# Fitting an antibody to a fungal prolyl isomerase

The target is a peptidylprolyl isomerase from Dothideomycetes fungi, a type of enzyme that speeds cis-trans switching of the peptide bond before proline. The binding site combines aromatic side chains on strands and helices with loops bearing several charged residues.

Target sequence: MGVEKQTINPGNGADKPKKGDDVTMEYTGYLFDSSAKDNKGKKFDSSVGRADFITKIGLGRVIKGWDEGILGNASQEGMSLGEKATLTISSDYGYGSRGFPGHIPPNSSLVFDVELKAINGKTA

The binder is an antibody Fv, starting from: VH: QVQLVQSGAEVKKPGASVKVSCKAFGYIFTYTTIHWVRQAPGQGLEWVGWISAYKGVTNYAQKFQGRVTMTRDTSISTAYMELSRLRSDDTAVYYCARSGIMELQLQIWGQGTMVTVSS VL: DIQMTQSPSSVSASVGDRVTIACRASESIRFLVNWYQQRPGKAPQLLIYAADILYSGVPSRFSGSGSGTDFTLTINSLQPEDFATYYCQQSFSLRSTFGGGTKLEIK

The two are predicted to dock like this:
């Protein structure tokens, strides 16, 4: 239950976002599939080939797994500027029982590859 | 280059149907939803509906229920909107535009397709 | 369906002016409002999403604010290229809706 973060490439360790900061993210999202390599099933979305995604973090503007994965929680450190990570997200921290019609089935767990590219416009 | 390219202008008589195409370039079509938005001459934007490019699930504005059908062909990265039983007040430019799943805004718009309904 | 009421319907202003455009939703849509600019004869272009986030490449003289039901787009120090029509859009519901538009004309 919740979100688990696995660091792929470390960030700078020093610059970490706080609640309400603008974060600039590159991401690719997969449906969780335990039979697939790295649990990465079908891709359902990616910012690659589009403008990078900007959101205010920690305010429920994104799924809960992103808010807690990027900011961190009691169980794990948040991301630092420049970090690439994989977030594994349970359905209640994702799109829940509703899903996203035609893309994410109800009660789906998710896997996201993410990169924290900027905090309030500051890049790595 | 990321873009949506629409089919050419159509002239139709009342009672006919029209089918407009919207071909995606430069990105993975099935990650997105395709919205259709129309604009009558001198008027504002009116949302018609959207289709999931992945599974083909649709949602239509109530005004268009029963007259609009949205489909897509993932093998050619193309979405379609068909409007039936045309009437003169369906004369408009019809735009396609895409959103993601995390990003619900319409970042990329097609050039528009003029549909003229006249006797 | 959620109605988006945009005001004013038109505004006449001069280069250098500050203009504020309002958009009201018939029920709470949290922050899920997007703003678009449409120049004559062109497709709309995204300016602001999620109420207050400036889209890439959009000049900083544009800003958005609001939450719940009341939202504004502000243009500081109008430029000649800003004379266009502006639309708000809610993306909260599966069935999206646009405001009626605000035409910004040169005085």
């Amino acid at each position: 239950m919740g979100v688990e973060k696995q660091t792929i490439n470390p960030g700078n360790g020093a610059d970490k976002p706080k609640k309400g900061d603008d974060v600039t993210m590159e991401y690719t999202g997969y449906l969780f599939d335990s039979s697939a390599k790295d649990n990465k099933g079908k891709k359902f979305d990616s910012s690659v080939g589009r403008a990078d995604f900007i959101t205010k973090i920690g305010l429920g503007r994104v799924i809960k797994g992103w808010d807690e994965g990027i900011l961190g929680n009691a169980s794990q450190e948040g991301m630092s500027l420049g970090e690439k990570a994989t977030l594994t997200i349970s359905s209640d921290y994702g799109y829940g029982s509703r899903g996203f019609p035609g893309h994410i089935p109800p009660n789906s767990s998710l896997v996201f590859d993410v990169e924290l590219k900027a905090i309030n416009g500051k890049t790595a | 280059q990321v873009q949506l390219v629409q089919s050419g202008a159509e002239v139709k008589k009342p009672g006919a149907s029209v089918k407009v195409s919207c071909k995606a370039f430069g990105y993975i079509f099935t990650y997105t939803t395709i919205h259709w938005v129309r604009q009558a001459p001198g008027q504002g934007l009116e949302w018609v509906g959207w289709i999931s490019a992945y599974k083909g699930v649709t949602n239509y504005a109530q005004k268009f229920q029963g007259r609009v059908t949205m489909t897509r062909d993932t093998s050619i990265s193309t979405a379609y909107m068909e409007l039936s039983r045309l009437r003169s007040d369906d004369t408009a430019v019809y735009y396609c535009a895409r959103s993601g799943i995390m990003e619900l805004q319409l970042q990329i718009w097609g050039q528009g397709t003029m549909v003229t309904v006249s006797s | 369906d959620i109605q988006m009421t945009q005001s004013p319907s038109s505004v006449s202003a001069s280069v250098g002016d500050r203009v504020t455009i309002a958009c009201r939703a018939s029920e709470s849509i949290r922050f899920l409002v997007n703003w678009y600019q449409q120049r004559p004869g062109k497709a709309p272009q995204l300016l602001i999403y999620a109420a207050d986030i400036l889209y890439s490449g959009v000049p900083s003289r544009f800003s958005g604010s609001g939450s719940g039901t009341d939202f504004t787009l502000t243009i500081n120090s109008l430029q000649p290229e800003d004379f266009a029509t502006y639309y708000c859009q809610q993306s909260f519901s599966l069935r999206s809706t646009f405001g009626g538009g605000t035409k910004l004309e040169i005085k």

All structures and outcomes here are computed, and none is measured in the lab. Binder residues are marked VH or VL, and all others belong to the target. Numbering runs sequentially along each chain, without an antibody scheme. Each step edits the running best, initially the starting design, and is compared with it.

## The VH loops around the target's His103

What does VH Y31D+T33N+I101L do? VH Tyr31 lies along Lys43 through Ser46, and VH Thr33 grazes Phe100 and His103. VH Ile101 contacts Phe44, Asp45, Phe100 and His103.

Prediction: The complex is strongly destabilized, so the start stays. VH Asp31 forms a salt bridge with Lys43 and VH Asn33 hydrogen-bonds to His103, but the tyrosine's packing disappears and VH Leu101 loses the target's Phe100. Nearby backbone hydrogen bonds to Gly102 and His103 also go. These losses may outweigh the new polar contacts, though no single edit can be blamed.

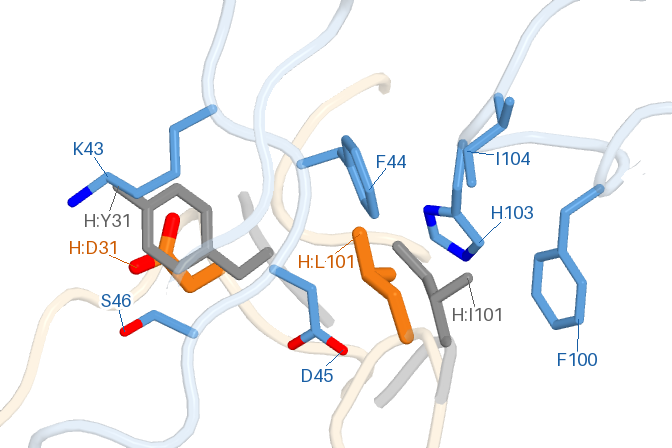
VH I101L and Y31D, with old side chains in gray, new ones in orange and target residues, including Lys43, Phe44 and His103, in blue. Throughout, dashed lines are the polar contacts of just the one model drawn; a bond that most other predictions lack is treated as absent in the text.

VH Ser52 nestles against Gly102 and His103, hydrogen-bonding to each. How does VH S52H fare?

Prediction: It destabilizes the complex and is dropped. VH His52 still engages His103 but loses Gly102, while VH Thr32 and VH Tyr54 lose contacts with His103. The ring is probably too bulky beside this target loop.

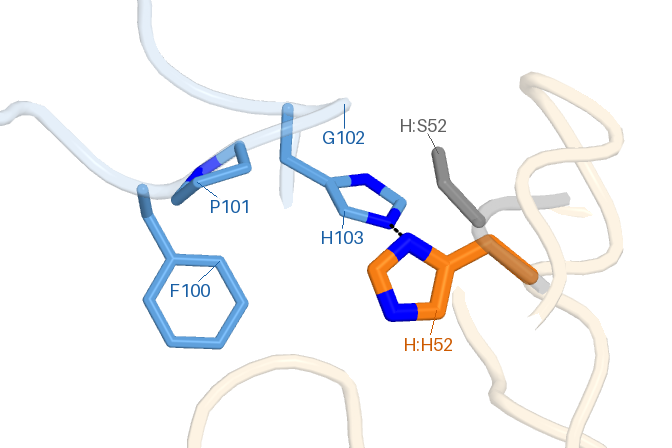
VH S52H beside the target's Phe100 through His103.

What about VH I28E, where the isoleucine has no lasting contact with the target?

Prediction: This edit strongly stabilizes the complex and gives a new running best. The glutamate finds no steady partner either, and VH Ser52 loses its hydrogen bonds to the target, so the contacts do not explain the gain.

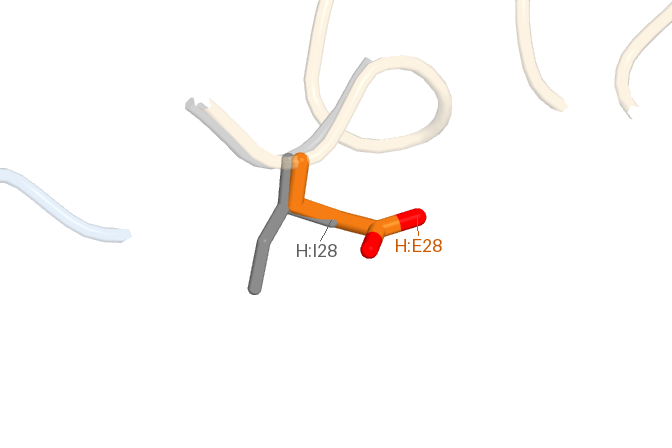
VH I28E, with no target residue close enough to draw.

## CDR-H3 and the neighboring loops

VH Glu103 hydrogen-bonds to Tyr27, forms a salt bridge with Arg50 and rests on Phe53. What happens when VH E103Q removes its charge?

Prediction: Stability is about the same, and glutamate stays. Glutamine retains the Tyr27 bond and Phe53 contact without the salt bridge, suggesting that the charge is dispensable.

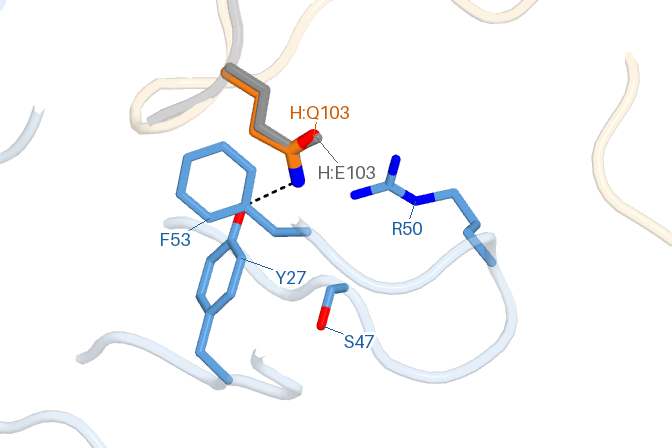
VH E103Q among the target's Tyr27, Arg50 and Phe53.

VL Ile53 leans on Ile54 and Lys56. What comes of VL I53F?

Prediction: The complex is destabilized, so isoleucine remains. The ring keeps those contacts and adds Asp22 and Thr55, but VL Tyr49 loses its packing against the target's Phe53. The extra reach may come at the cost of a neighbor's fit.

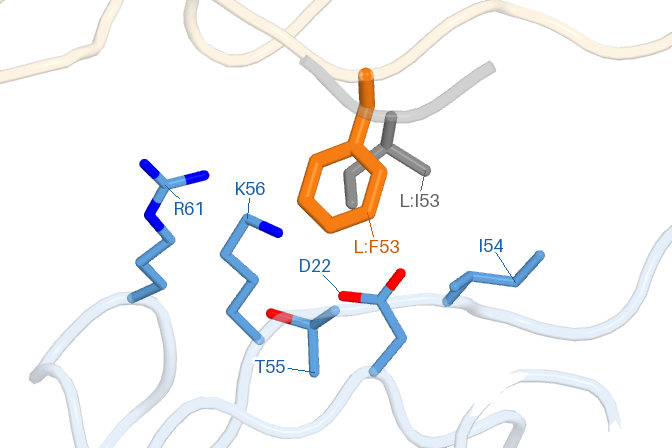
VL I53F near the target's Asp22, Ile54, Thr55 and Lys56.

VH Met102 sits among Tyr27, Val62, Trp66 and Phe112, its backbone hydrogen-bonded to Asp45. How does the complex respond to VH M102G?

Prediction: It is strongly destabilized, and the edit is discarded. Glycine only brushes Tyr95 and Phe100. VH Ile101 also loses its backbone bond to Asp45, and VH Glu103 its links to Tyr27 and Arg50. Methionine likely anchors the whole loop by filling a hydrophobic pocket, which glycine, lacking a side chain, cannot do.

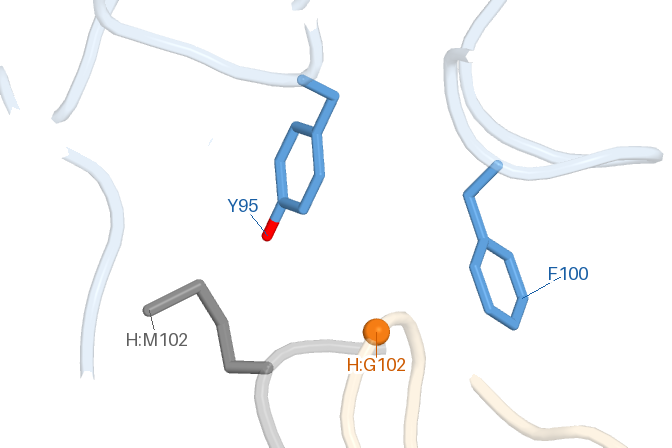
VH M102G near the target's Tyr95 and Phe100, with the old binder laid onto the new pose.

In the running best, VH Ile101 touches Phe44, Asp45, Tyr95, Phe100 and His103. What is the effect of VH I101V?

Prediction: Valine stabilizes the complex and joins the running best. It keeps all those contacts and the backbone bond to Asp45. Elsewhere, VH Ser52 regains its bond to the Gly102 backbone, while VH Val57 loses Pro101. A smaller side chain with the same beta branching may sit more comfortably among these rings.

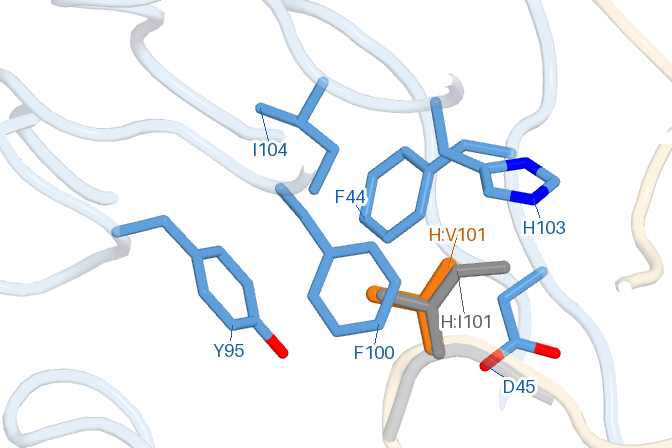
VH I101V surrounded by the target's Phe44, Asp45, Tyr95, Phe100 and His103.

VH Val57 contacts Gly102, VH Gly100 skims the target's Asp45 and Phe100, and VH Gln107 hydrogen-bonds to Arg50. What does VH V57L+G100F+Q107D bring?

Prediction: Together the edits stabilize the complex, and all are carried forward. VH Leu57 spans Pro101 and Gly102, VH Phe100 lies against Asp45 and Arg50, and VH Met102 adds packing against Asp45. VH Asp107 only grazes Arg50, and contacts from VH Thr30, VL Tyr55 and VL Leu94 fall away. The larger hydrophobic side chains plausibly cover more target surface, but their contributions cannot be separated.

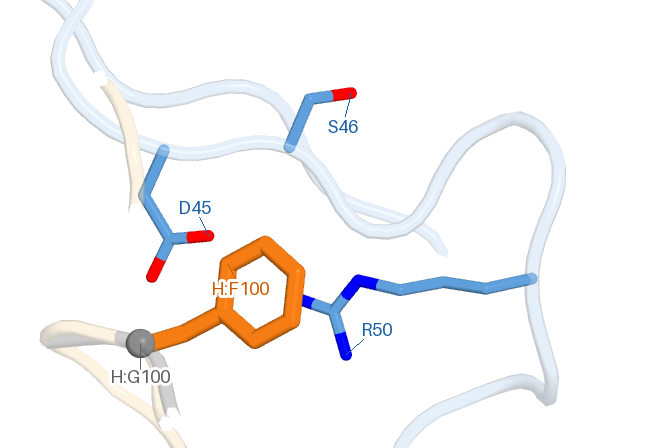
VH G100F next to the target's Asp45, Ser46 and Arg50.

## VH contacts with His103, Tyr27 and Lys43

What follows from VH T30Q+T32N+S52K? VH Thr30 lightly touches Lys42 and His103, and the VH Thr32 backbone bonds to His103. VH Ser52 fits against Gly102 and His103, bonding to the glycine's backbone.

Prediction: The combination destabilizes the complex and is set aside. VH Gln30 has no steady partner, VH Asn32 hardly reaches His103, and VH Lys52 lies along Pro101 through His103 without serine's hydrogen bond. Neighboring contacts shift, with gains and losses. As with histidine, a large residue at VH position 52 may fit poorly, though the other edits could contribute.

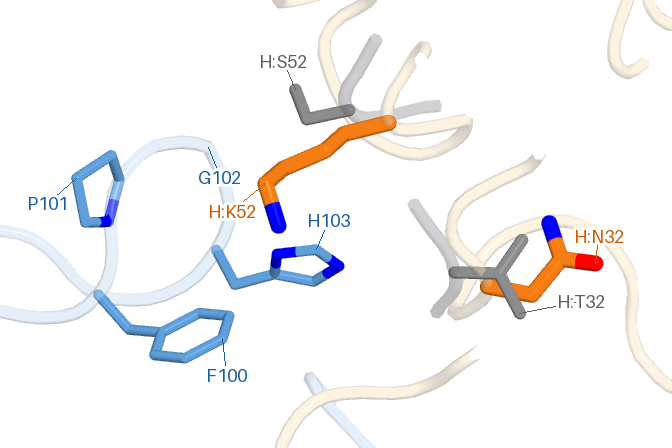
VH S52K and T32N beside the target's Phe100 through His103.

VH Glu103 still engages Tyr27, Arg50 and Phe53. How does VH E103Q behave now that its loop has changed?

Prediction: Again stability hardly moves, and the running best stands. Glutamine holds Tyr27 and Phe53 but gives up the salt bridge, while VH Val101 loses packing against Asp45 and VH Met102 against Val62. Shape and hydrogen bonding appear to matter more here than charge.

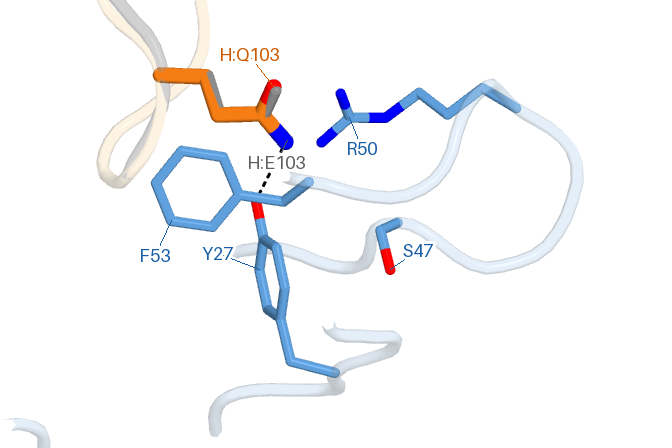
VH E103Q with the target's Tyr27, Ser47, Arg50 and Phe53.

VH Tyr31 covers Lys43, Phe44, Asp45 and Ser46. What if VH Y31H changes the ring?

Prediction: The complex is about as stable as before, so tyrosine is retained. Histidine loses Ser46 but keeps the rest and hydrogen-bonds to the Lys43 backbone, possibly an even trade.

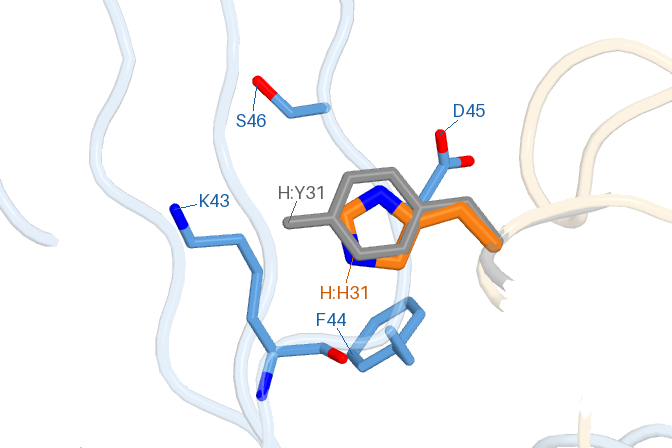
VH Y31H along the target's Lys43 through Ser46.

How does VH E103Y compare, replacing the glutamate that meets Tyr27, Arg50 and Phe53?

Prediction: Tyrosine destabilizes the complex and is not kept. It rests against Arg50 and Phe53 with neither the salt bridge nor the Tyr27 hydrogen bond, and VL Tyr49 loses Phe53. Since neutral glutamine is tolerated, the missing hydrogen bond or added bulk is a likelier cause than lost charge.

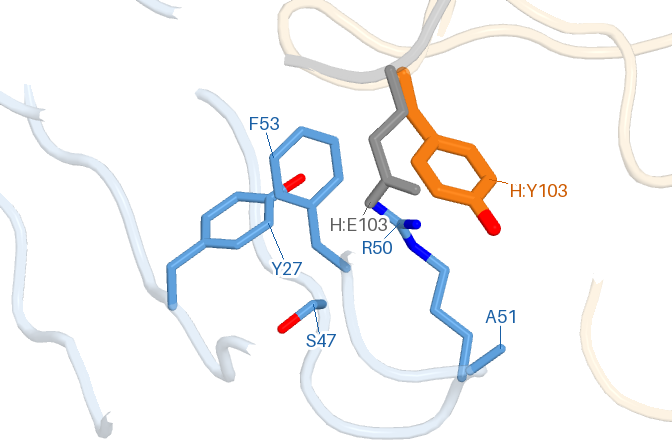
VH E103Y near the target's Tyr27, Arg50 and Phe53.

What does VH Y31E do in place of the ring lying over Lys43 through Ser46?

Prediction: There is no clear change in stability, and the running best holds. Glutamate loses Ser46 but lies along Lys43, Phe44 and Asp45, with a salt bridge to Lys43. Its extra length may preserve packing that the earlier aspartate lacks, although that edit comes with others.

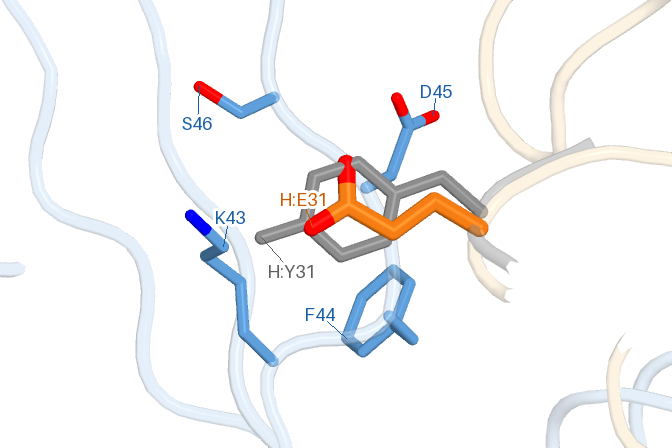
VH Y31E beside the target's Lys43, Phe44, Asp45 and Ser46.

## The rim, from Lys43 to Gly60

VH Tyr31 contacts Lys43 through Ser46, VH Phe100 meets Asp45 and Arg50, and VL Arg30 hydrogen-bonds to the Gly60 backbone. What happens with VH Y31L + VH F100Y + VL R30G?

Prediction: Stability stays roughly level, and none of the edits is adopted. VH Leu31 keeps Lys43 through Asp45, VH Tyr100 keeps phenylalanine's partners, and VL Gly30 has no lasting contact. Preserved packing, plus gains such as a salt bridge from VH Glu28 to Lys43, may offset any loss.

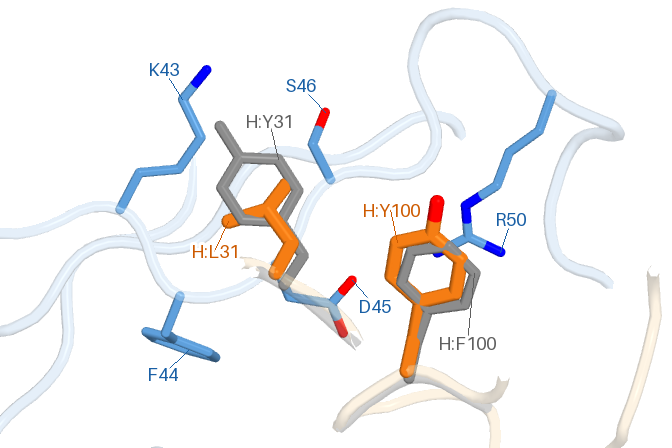
VH Y31L and F100Y with the target's Lys43 through Ser46 and Arg50.

And what of VL R30Y, which replaces that Gly60-bonded arginine on its own?

Prediction: The edit is about neutral for stability, so arginine stays. Tyrosine makes no steady target contact, and VH Met102 loses Val62. The bond to Gly60 probably contributes little.

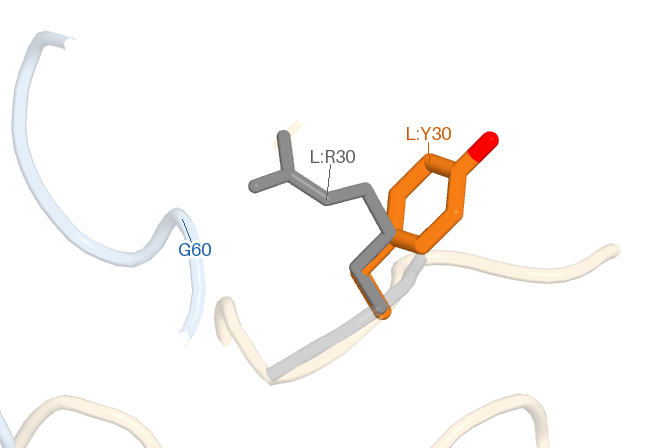
VL R30Y and the target's Gly60.

## The whole interface

The best design overall carries VH I28E+V57L+G100F+I101V+Q107D, a combination predicted to stabilize the complex strongly relative to the start. Its interface is modelled with confidence.

Its sequence is: VH: QVQLVQSGAEVKKPGASVKVSCKAFGYEFTYTTIHWVRQAPGQGLEWVGWISAYKGLTNYAQKFQGRVTMTRDTSISTAYMELSRLRSDDTAVYYCARSFVMELQLDIWGQGTMVTVSS VL: DIQMTQSPSSVSASVGDRVTIACRASESIRFLVNWYQQRPGKAPQLLIYAADILYSGVPSRFSGSGSGTDFTLTINSLQPEDFATYYCQQSFSLRSTFGGGTKLEIK

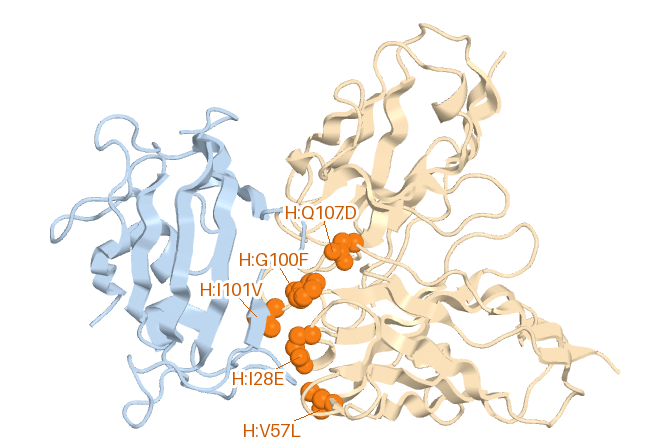
The whole final complex, with the target pale blue, the binder pale orange and side chains that differ from the start as orange spheres.

The predictions favor an interface built around CDR-H3. VH position 102 needs a hydrophobic side chain such as methionine reaching Tyr27, Val62, Trp66 and Phe112. VH position 101 prefers compact valine to isoleucine, and the backbone at both positions bonds to Asp45. At VH position 103, glutamate or glutamine supplies a hydrogen bond to Tyr27.

Around that core, the predictions favor a small polar residue at VH position 52, and VH Leu57, VH Phe100 and VH Asp107 as a set. They also favor VH Glu28, for reasons the contacts leave open. VH position 31 accepts varied side chains that still lie along Lys43 through Asp45, and VL position 30 appears permissive. Avoid emptying the methionine's pocket or adding bulk at VH position 52, VH position 103 or VL position 53, even when the larger side chain touches more of the target.